The target is a histidine kinase from Nitrobacteraceae.

Target sequence: MTPDHSCIPAVVLIVEDEMMLRMSAVDMVEDAGYTPLEAQDAAEAVAILESRSDVALICTDIQMPGQMDGVGLAHAVHARWPVIKIIVVSGQLKLQDLDLPPRSRFLGKPLNAGEVIAEMRDMIGHA

Starting nanobody, numbered sequentially along the chain: ELQLVESGGGLVQAGGSLTVSCAASGFTFSDSIMGWSRQAPGKERELVAGINSKGRTRYADTVKGRFTISRDNAKNTLYLQMNSLKPEDTAMYYCARLNGGAVGGSVDFAYWGQGTQVTVSG

Backbone model:
């Protein structure tokens, strides 16, 4: 039952367009014991997911520049990589009639590192 | 009390190099995410480089490949090594600390210092 190659920390993809917020998220993911990857927008995130098979969780901001926002990215990930866990983060209240994919988690403001780390650990376990 | 003091600015010829530094006190420097911004006359302030508590760095496209941010936690000092300087790099350079941030929060740099002037002639 156990995967033979599970001595590597789980890989978490962070999608955030703001340089310093992205760096803060990297710190948080490393502090939780995971391996961070970064993307600045949905297109870059998809390219990374297409090139890798080891991403356990994606954590994406909703508001991003480009053709696809974070909700759109979450649905694309759910459709194409259904094993990947999804956290969506926003400083705004979420629209009630627009749903996230099943089993996605939404974290609203105010956020803190402890809250996000706890959600990651609940979703993908301790590395 | 929290203080950020920039130094090392000056006049340099185009193509030259210069290192500016920022002495920090009044907070736990080694736990902080730090950055450099600059403001040229008539322009908005631009964040040019950032470094997290583990030494991971990021750069604005306008300086990538030419500037290197680094930190010395034993000396509570932040550095910006600027190579291949251009007249467009002429600006007042400011050190800053990122206030605590969660993923998806607003960017809020605390405590811009007084700045140090870098002037690139050429």
């Amino acid at each position: 039952m156990t995967p033979d190659h599970s001595c590597i920390p789980a890989v978490v993809l962070i999608v955030e367009d703001e340089m310093m917020l992205r760096m803060s998220a990297v710190d948080m993911v490393e502090d939780a014991g995971y391996t961070p990857l970064e993307a600045q927008d949905a297109a870059e995130a998809v390219a990374i997911l297409e090139s890798r098979s080891d991403v356990a969780l994606i954590c994406t901001d909703i508001q991003m520049p480009g053709q696809m926002d974070g909700v759109g990215l979450a649905h694309a990930v759910h459709a194409r990589w259904p094993v990947i866990k999804i956290i969506v983060v926003s400083g705004q209240l979420k629209l009630q009639d627009l749903d996230l994919p099943p089993r996605s988690r939404f974290l609203g403001k105010p956020l803190n590192a402890g809250e996000v780390i706890a959600e990651m650990r609940d979703m993908i376990g301790h590395a | 009390e929290l203080q950020l003091v920039e130094s090392g600015g000056g006049l340099v010829q185009a193509g030259g190099s210069l290192t500016v530094s920022c002495a920090a006190s009044g907070f736990t420097f080694s736990d902080s995410i730090m950055g450099w911004s600059r403001q040229a006359p008539g322009k908005e302030r631009e964040l040019v480089a950032g470094i997290n508590s583990k030494g991971r760095t990021r750069y604005a496209d306008t300086v990538k490949g030419r500037f290197t941010i680094s930190r010395d936690n034993a000396k509570n000092t932040l550095y910006l090594q600027m190579n291949s300087l251009k007249p467009e790099d002429t600006a007042m350079y400011y050190c800053a600390r990122l206030n605590g941030g969660a993923v998806g929060g607003s960017v809020d740099f605390a405590y811009w210092g007084q700045g140090t002037q870098v002037t690139v002639s050429g």

All structures and effects on binding described here are computational predictions, not measurements.

## Trial 1: N52M+R58K

Both substitutions lie in CDR2 of the starting design, which serves as the first baseline. Binder N52 hydrogen-bonds to target D27 and contacts M23. Binder R58 lies against target M19 and M23 and forms a salt bridge with E38, close to the like-charged R22.

Predicted binding by the N52M+R58K variant trails that of the baseline. The variant cannot be placed reliably on the target, so its contacts are unknown. Methionine cannot reproduce asparagine's hydrogen bond, and lysine may reach E38 less well, but either substitution could be responsible.

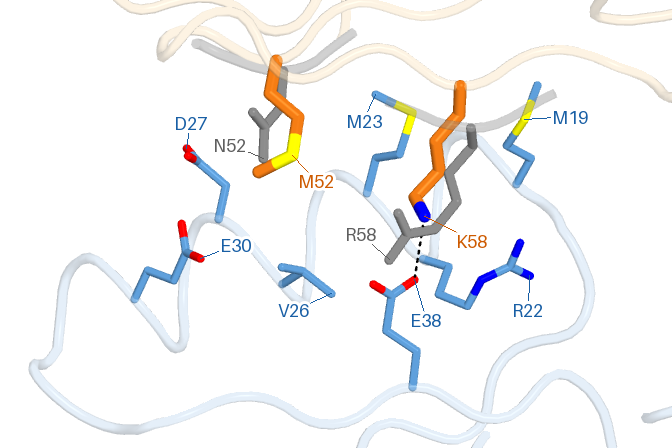
N52M+R58K near target M19, M23, D27 and E38, with old side chains in gray, new ones in orange and target residues in blue. In every panel, a dashed line is a polar contact in that particular model; the text counts only contacts that most of the models share.

## Trial 2: F109L

In CDR3, binder F109 rests on target M20, and leucine replaces its ring with a smaller, branched group. F109L is predicted to leave the binder holding the target far more tightly, and the variant becomes the baseline.

L109 still contacts target M20, while binder R56 loses its contact with target V26. Leucine may fit more easily in this version of the loop, but the contacts do not explain so large a gain.

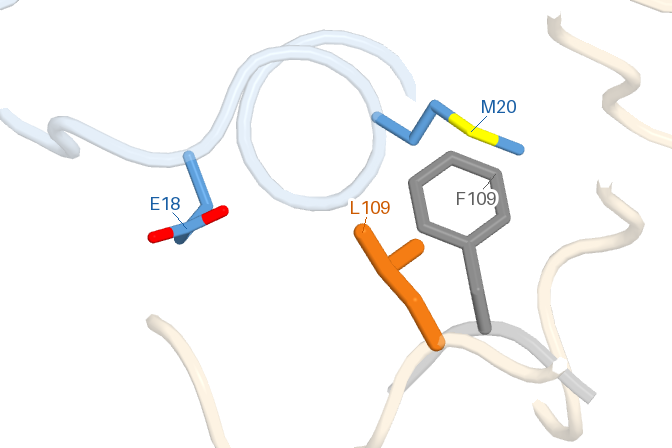
F109L beside target E18 and M20, with the old binder overlaid on the new pose.

## Trial 3: N99S+L109E

Of these CDR3 residues, N99 has no consistent partner on the target, while L109 contacts target M20. The computed effect of N99S+L109E on binding is unfavorable, and the baseline stays.

Neither new residue holds a steady contact, and binder A102 parts from target L111. A carboxylate is a poor partner for methionine, so L109E is the likelier cause, although its effect is not separated from that of N99S.

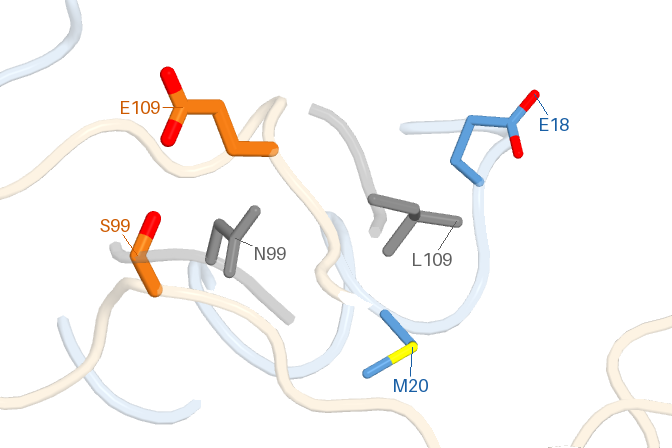
N99S+L109E, shown with target E18 and M20.

## Trial 4: S106D

Binder S106, in CDR3, only grazes target K109, and aspartate adds a negative charge there. Relative to the baseline, S106D makes the modelled interaction neither stronger nor weaker, and it is not carried forward.

D106 brushes target G91 instead of pairing with the lysine. Exchanging one marginal contact for another plausibly changes little.

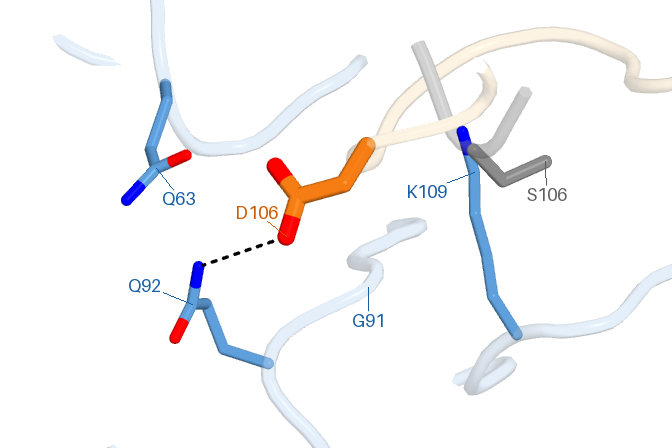
S106D with target Q63, G91, Q92 and K109, the old binder overlaid on the new pose.

## Trial 5: S106G

Glycine removes the side chain of the same serine, which sits just within reach of target K109. As a variant of the baseline, S106G is predicted to be an equally effective binder, so serine stays.

G106 makes no lasting contact with the target. Together with S106D, this suggests that the serine hydroxyl contributes little in this baseline.

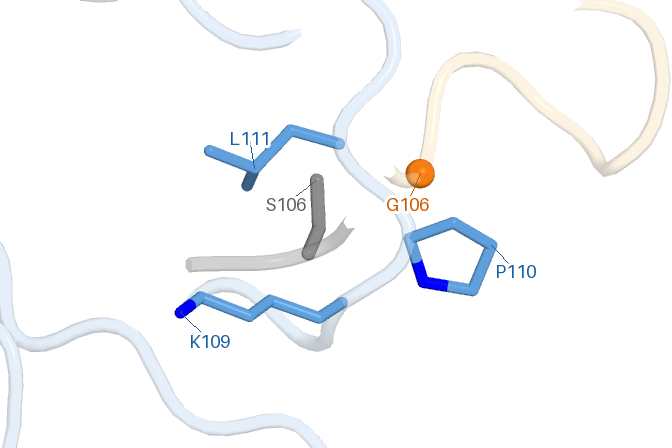
S106G near target K109, P110 and L111.

## Trial 6: Y59Q

Binder Y59, in CDR2, makes a glancing contact with target M19. Computed binding by the Y59Q variant resembles that of the baseline, which is retained.

Glutamine meets M19 just as lightly, and binder V107 loses its contact with target L21. The aromatic ring appears too peripheral for its removal to matter.

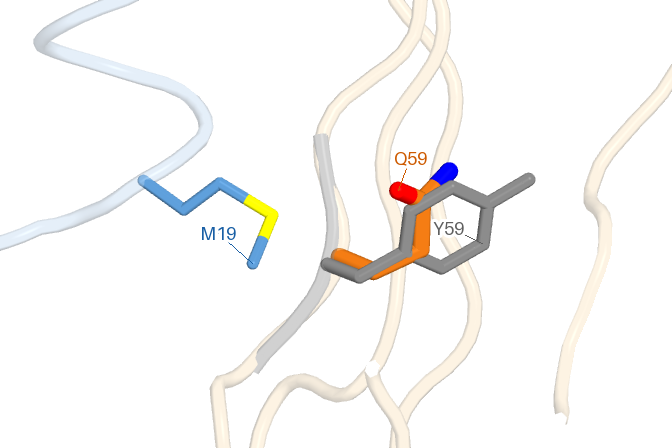
Y59Q next to target M19.

## Trial 7: G104R

Binder G104, in CDR3, skims target E16, D61 and V89, and arginine adds a long, positively charged side chain. G104R is expected to leave the binder holding the target about as tightly as before, and it is not adopted.

R104 forms salt bridges with target E16, D17 and D61, while binder A102 loses target L111. There is evidently room for a large residue in the model. The cost of stripping water from the charged groups may cancel what their pairing gains.

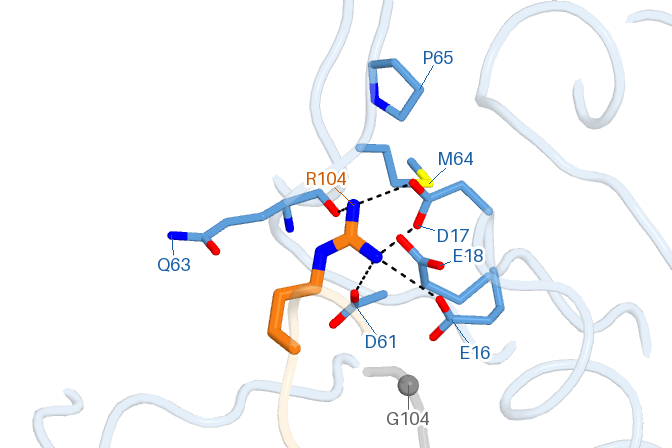
G104R among target E16, D17, E18 and D61, with the old binder overlaid on the new pose.

## Trial 8: G105E

The next CDR3 residue, G105, lightly touches target E16 and L21. The prediction for G105E is no appreciable effect on binding, so the baseline is unchanged.

E105 finds no stable partner, and the contact between binder A102 and target L111 is again lost. The glutamate probably faces solvent, where its charge would be tolerated despite the acidic target surface nearby.

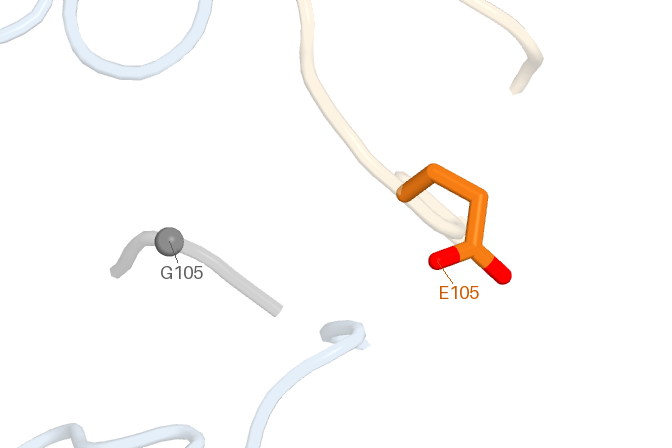
G105E with the old binder overlaid on the new pose and no target residue near enough to draw.

## Trial 9: N52H

In the baseline, CDR2 residue N52 sits against target D27 and hydrogen-bonds to it. Histidine is also polar, but bulkier. Relative to the baseline, N52H makes the predicted interaction far weaker, and asparagine stays.

H52 keeps the hydrogen bond to D27 and adds contact with target M23, so the contacts alone do not account for the loss. One possibility is that the ring fits only with strain in a space suited to a compact amide.

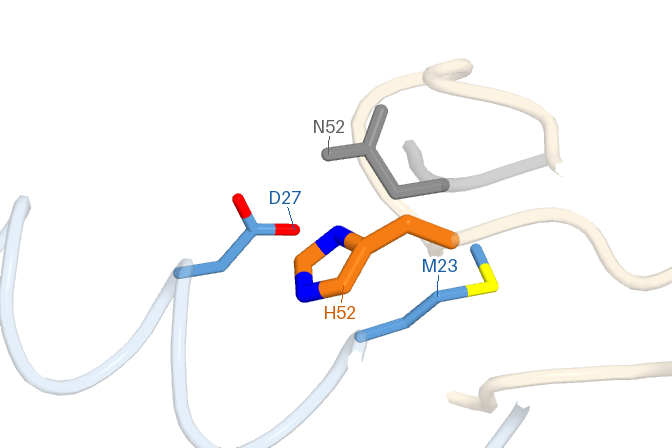
N52H beside target M23 and D27.

## Trial 10: G50Q

Binder G50, in CDR2, makes faint contact with target M19 and M23. As a variant of the baseline, G50Q is predicted to be a much weaker binder and is set aside.

No dependable model of the complex emerges. The glycine may matter for the space it leaves, letting the target's methionines approach where a glutamine side chain would obstruct them.

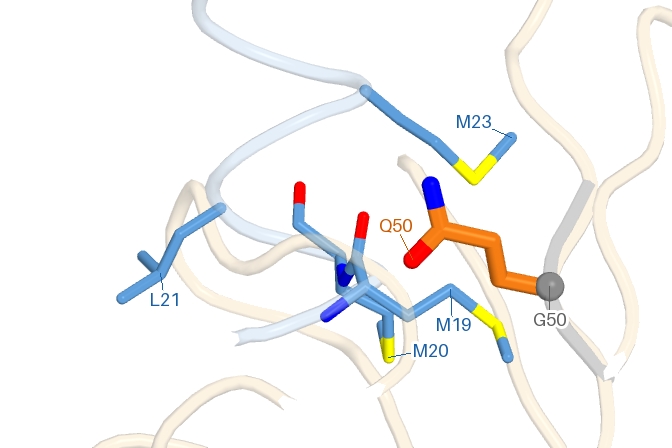
G50Q overlaid on the earlier design's pose, with target M19, M20, L21 and M23.

## Trial 11: Y59F

This substitution removes only the hydroxyl from binder Y59, which lies at the edge of target M19. Modelled binding by the Y59F variant is similar to that of the baseline, and tyrosine is kept.

F59 retains the marginal contact, while target L21 gains binder L109 as a partner and loses binder V107. With glutamine also tolerated, neither the ring nor the hydroxyl at position 59 seems important to the interface.

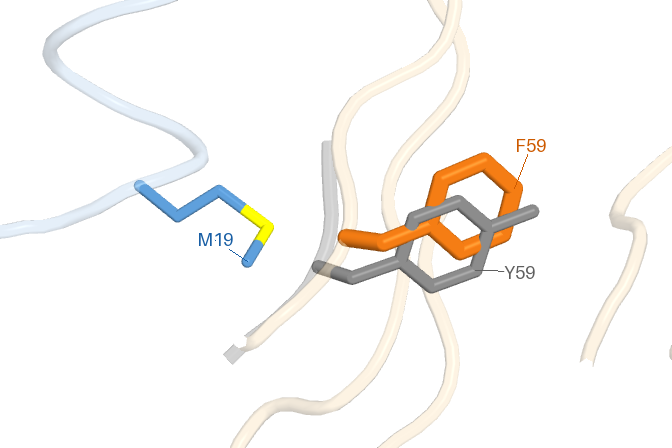
Y59F next to target M19.

## Trial 12: G50I

Isoleucine puts a branched, nonpolar side chain at binder G50, on the fringe of target M19 and M23. G50I is predicted to leave the binder holding the target far less tightly, so glycine remains.

The binding geometry is again uncertain. Isoleucine would ordinarily suit methionine neighbors, so a large loss with both polar and nonpolar replacements points to a lack of room, or to a backbone that needs glycine.

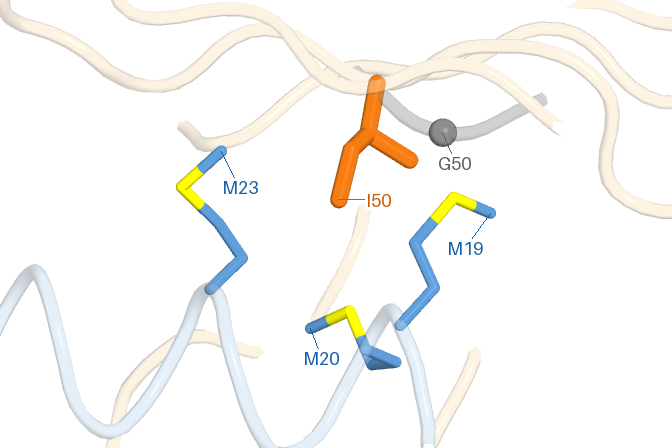
G50I with target M19, M20 and M23.

## Trial 13: G101D

Binder G101, in CDR3, has a slight contact with target S24. The computed effect of G101D on binding is neutral, and the baseline stands.

D101 has no persistent contact with the target. Unlike position 50, this glycine site seems able to direct a side chain into solvent at little cost or benefit.

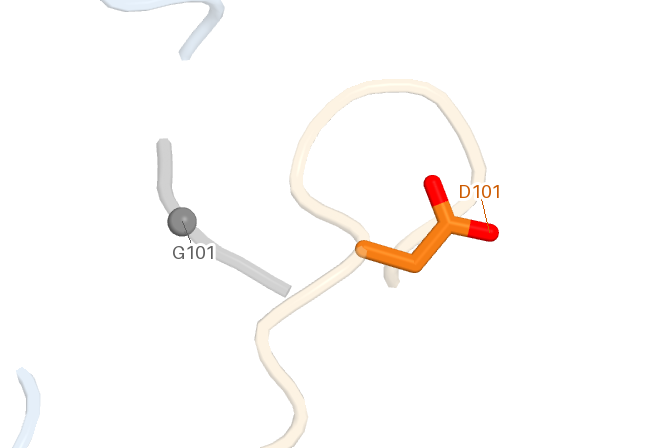
G101D with the old binder overlaid on the new pose and no target residue within drawing range.

## Trial 14: R58F+S106W

Aromatic residues enter both CDR2 and CDR3. Binder R58 contacts target M19 and M23 and pairs with E38, while binder S106 grazes target K109. Relative to the baseline, R58F+S106W makes the predicted interaction much weaker, and neither substitution is kept.

F58 touches target M23, V26 and E38 but cannot form the salt bridge. W106 spreads across target L21, S24, A25, M28, K109 and L111, with a backbone hydrogen bond to S24. The binder also shifts: its N52 and K54 engage target E30, its L98 moves from target M20 to M23, and its I33 leaves target M20 and S24. The missing salt bridge, displacement by the tryptophan, or both may outweigh the added packing.

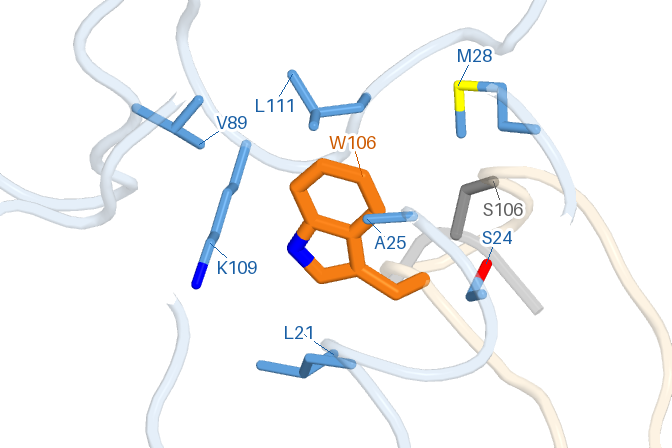
S106W with target L21, S24, A25, M28, K109 and L111, the old binder overlaid on the new pose.

## Trial 15: G104F+V107T

Both substitutions are in CDR3, where G104 skims target E16, D61 and V89, and V107 rests on target L21. As a variant of the baseline, G104F+V107T is predicted to be a stronger binder, and it becomes the new baseline.

F104 nestles among target I14, E16, A25, C59, D61 and V89, whereas T107 has no steady contact. Binder A102 trades its contact with target L111 for a backbone hydrogen bond to S24. The ring probably buries nonpolar surface without the desolvation cost that arginine would pay here. That makes G104F a plausible source of the gain, but neither substitution is tested alone.

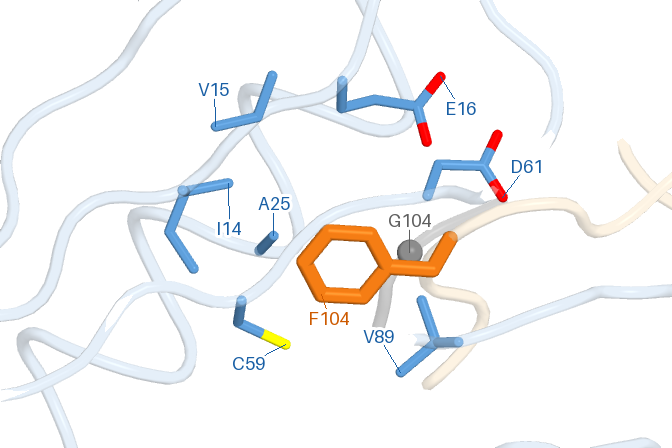
G104F among target I14, E16, A25, C59, D61 and V89.

## Trial 16: L109F

In the new baseline, binder L109 contacts target L21, and this substitution restores the starting phenylalanine. Predicted binding by the L109F variant surpasses that of the baseline, and the substitution is carried forward.

F109 spans target E18, M20 and L21, and binder S106 now also settles against L21. Since trial 2 strongly favors leucine, the preference appears to depend on the rest of CDR3. G104F+V107T may reposition the loop or free space near L21, allowing the larger ring to fit.

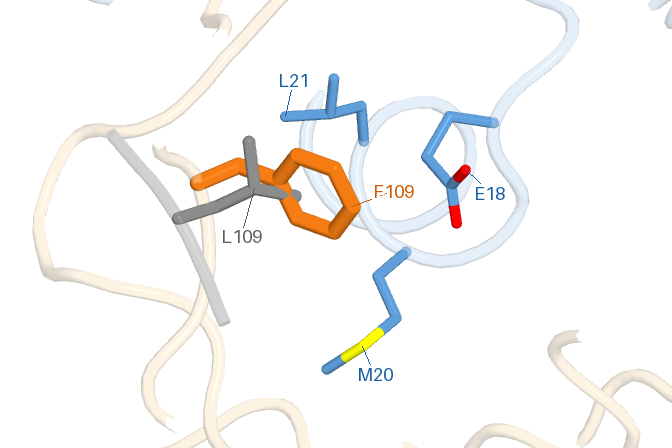
L109F against target E18, M20 and L21.

## Trial 17: L98P+F109Y

In CDR3, L98 lies against target M20, and F109 covers target E18, M20 and L21. The prediction for L98P+F109Y is unfavorable, and the baseline holds.

P98 still touches M20, but Y109 keeps only E18 and L21. Binder A96 loses target M20, binder V103 loses target L111, and the backbone hydrogen bond between binder A102 and target S24 disappears. Proline may distort the loop, or the tyrosine hydroxyl may move the ring off the methionine; this trial cannot distinguish the two.

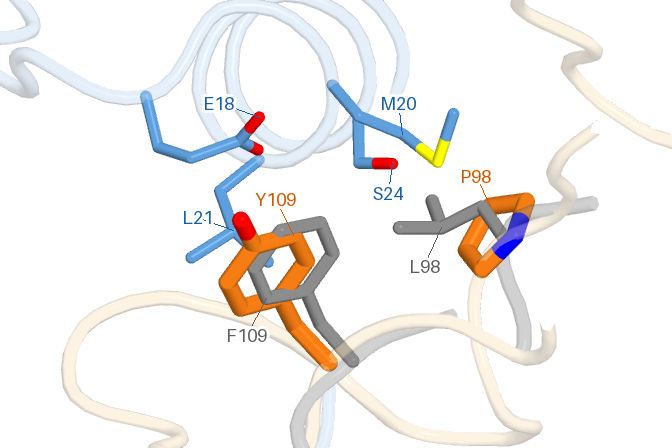
L98P+F109Y with target E18, M20, L21 and S24.

## The resulting design

The best design overall comes from trial 16 and is predicted to bind far better than the start. Because position 109 returns to phenylalanine, it differs from the start only by G104F+V107T.

Final sequence: ELQLVESGGGLVQAGGSLTVSCAASGFTFSDSIMGWSRQAPGKERELVAGINSKGRTRYADTVKGRFTISRDNAKNTLYLQMNSLKPEDTAMYYCARLNGGAVFGSTDFAYWGQGTQVTVSG

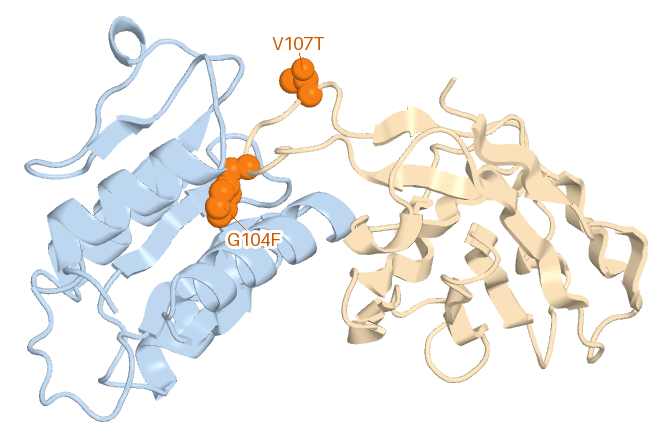
The whole final complex, with the target in pale blue, the binder in pale orange and side chains that differ from the start as orange spheres.

## What the target wants

The predictions favor nonpolar coverage of the target's helical M19, M20, L21 and M23. Binder L47, A96, L98 and F109 gather around target M20, while binder I33 covers target M23 and S24. Binder position 109 does best with a hydrophobic side chain: leucine in the starting loop, phenylalanine alongside G104F+V107T. In that favored combination, F104 reaches target I14, A25, C59 and V89, while binder V103 contacts target L111 and N112.

In CDR2, the predictions favor glycine at position 50 and the compact asparagine at 52, which hydrogen-bonds to target D27. Basic binder residues meet acidic target residues alongside them: K54 with D31, R56 with D27 and E30, and R58 with E38. These pairings look worth preserving, although none is tested in isolation.

The clearest things to avoid are glutamine or isoleucine at binder position 50 and histidine at 52. Every paired substitution that replaces R58, or puts glutamate or tyrosine at 109, also lowers predicted binding. The single substitutions tried at 59, 101, 105 and 106 change little. New contacts alone are no guarantee of better predicted binding, as G104R and R58F+S106W show; added bulk fares best where it fills available space and preserves the packing around target M20.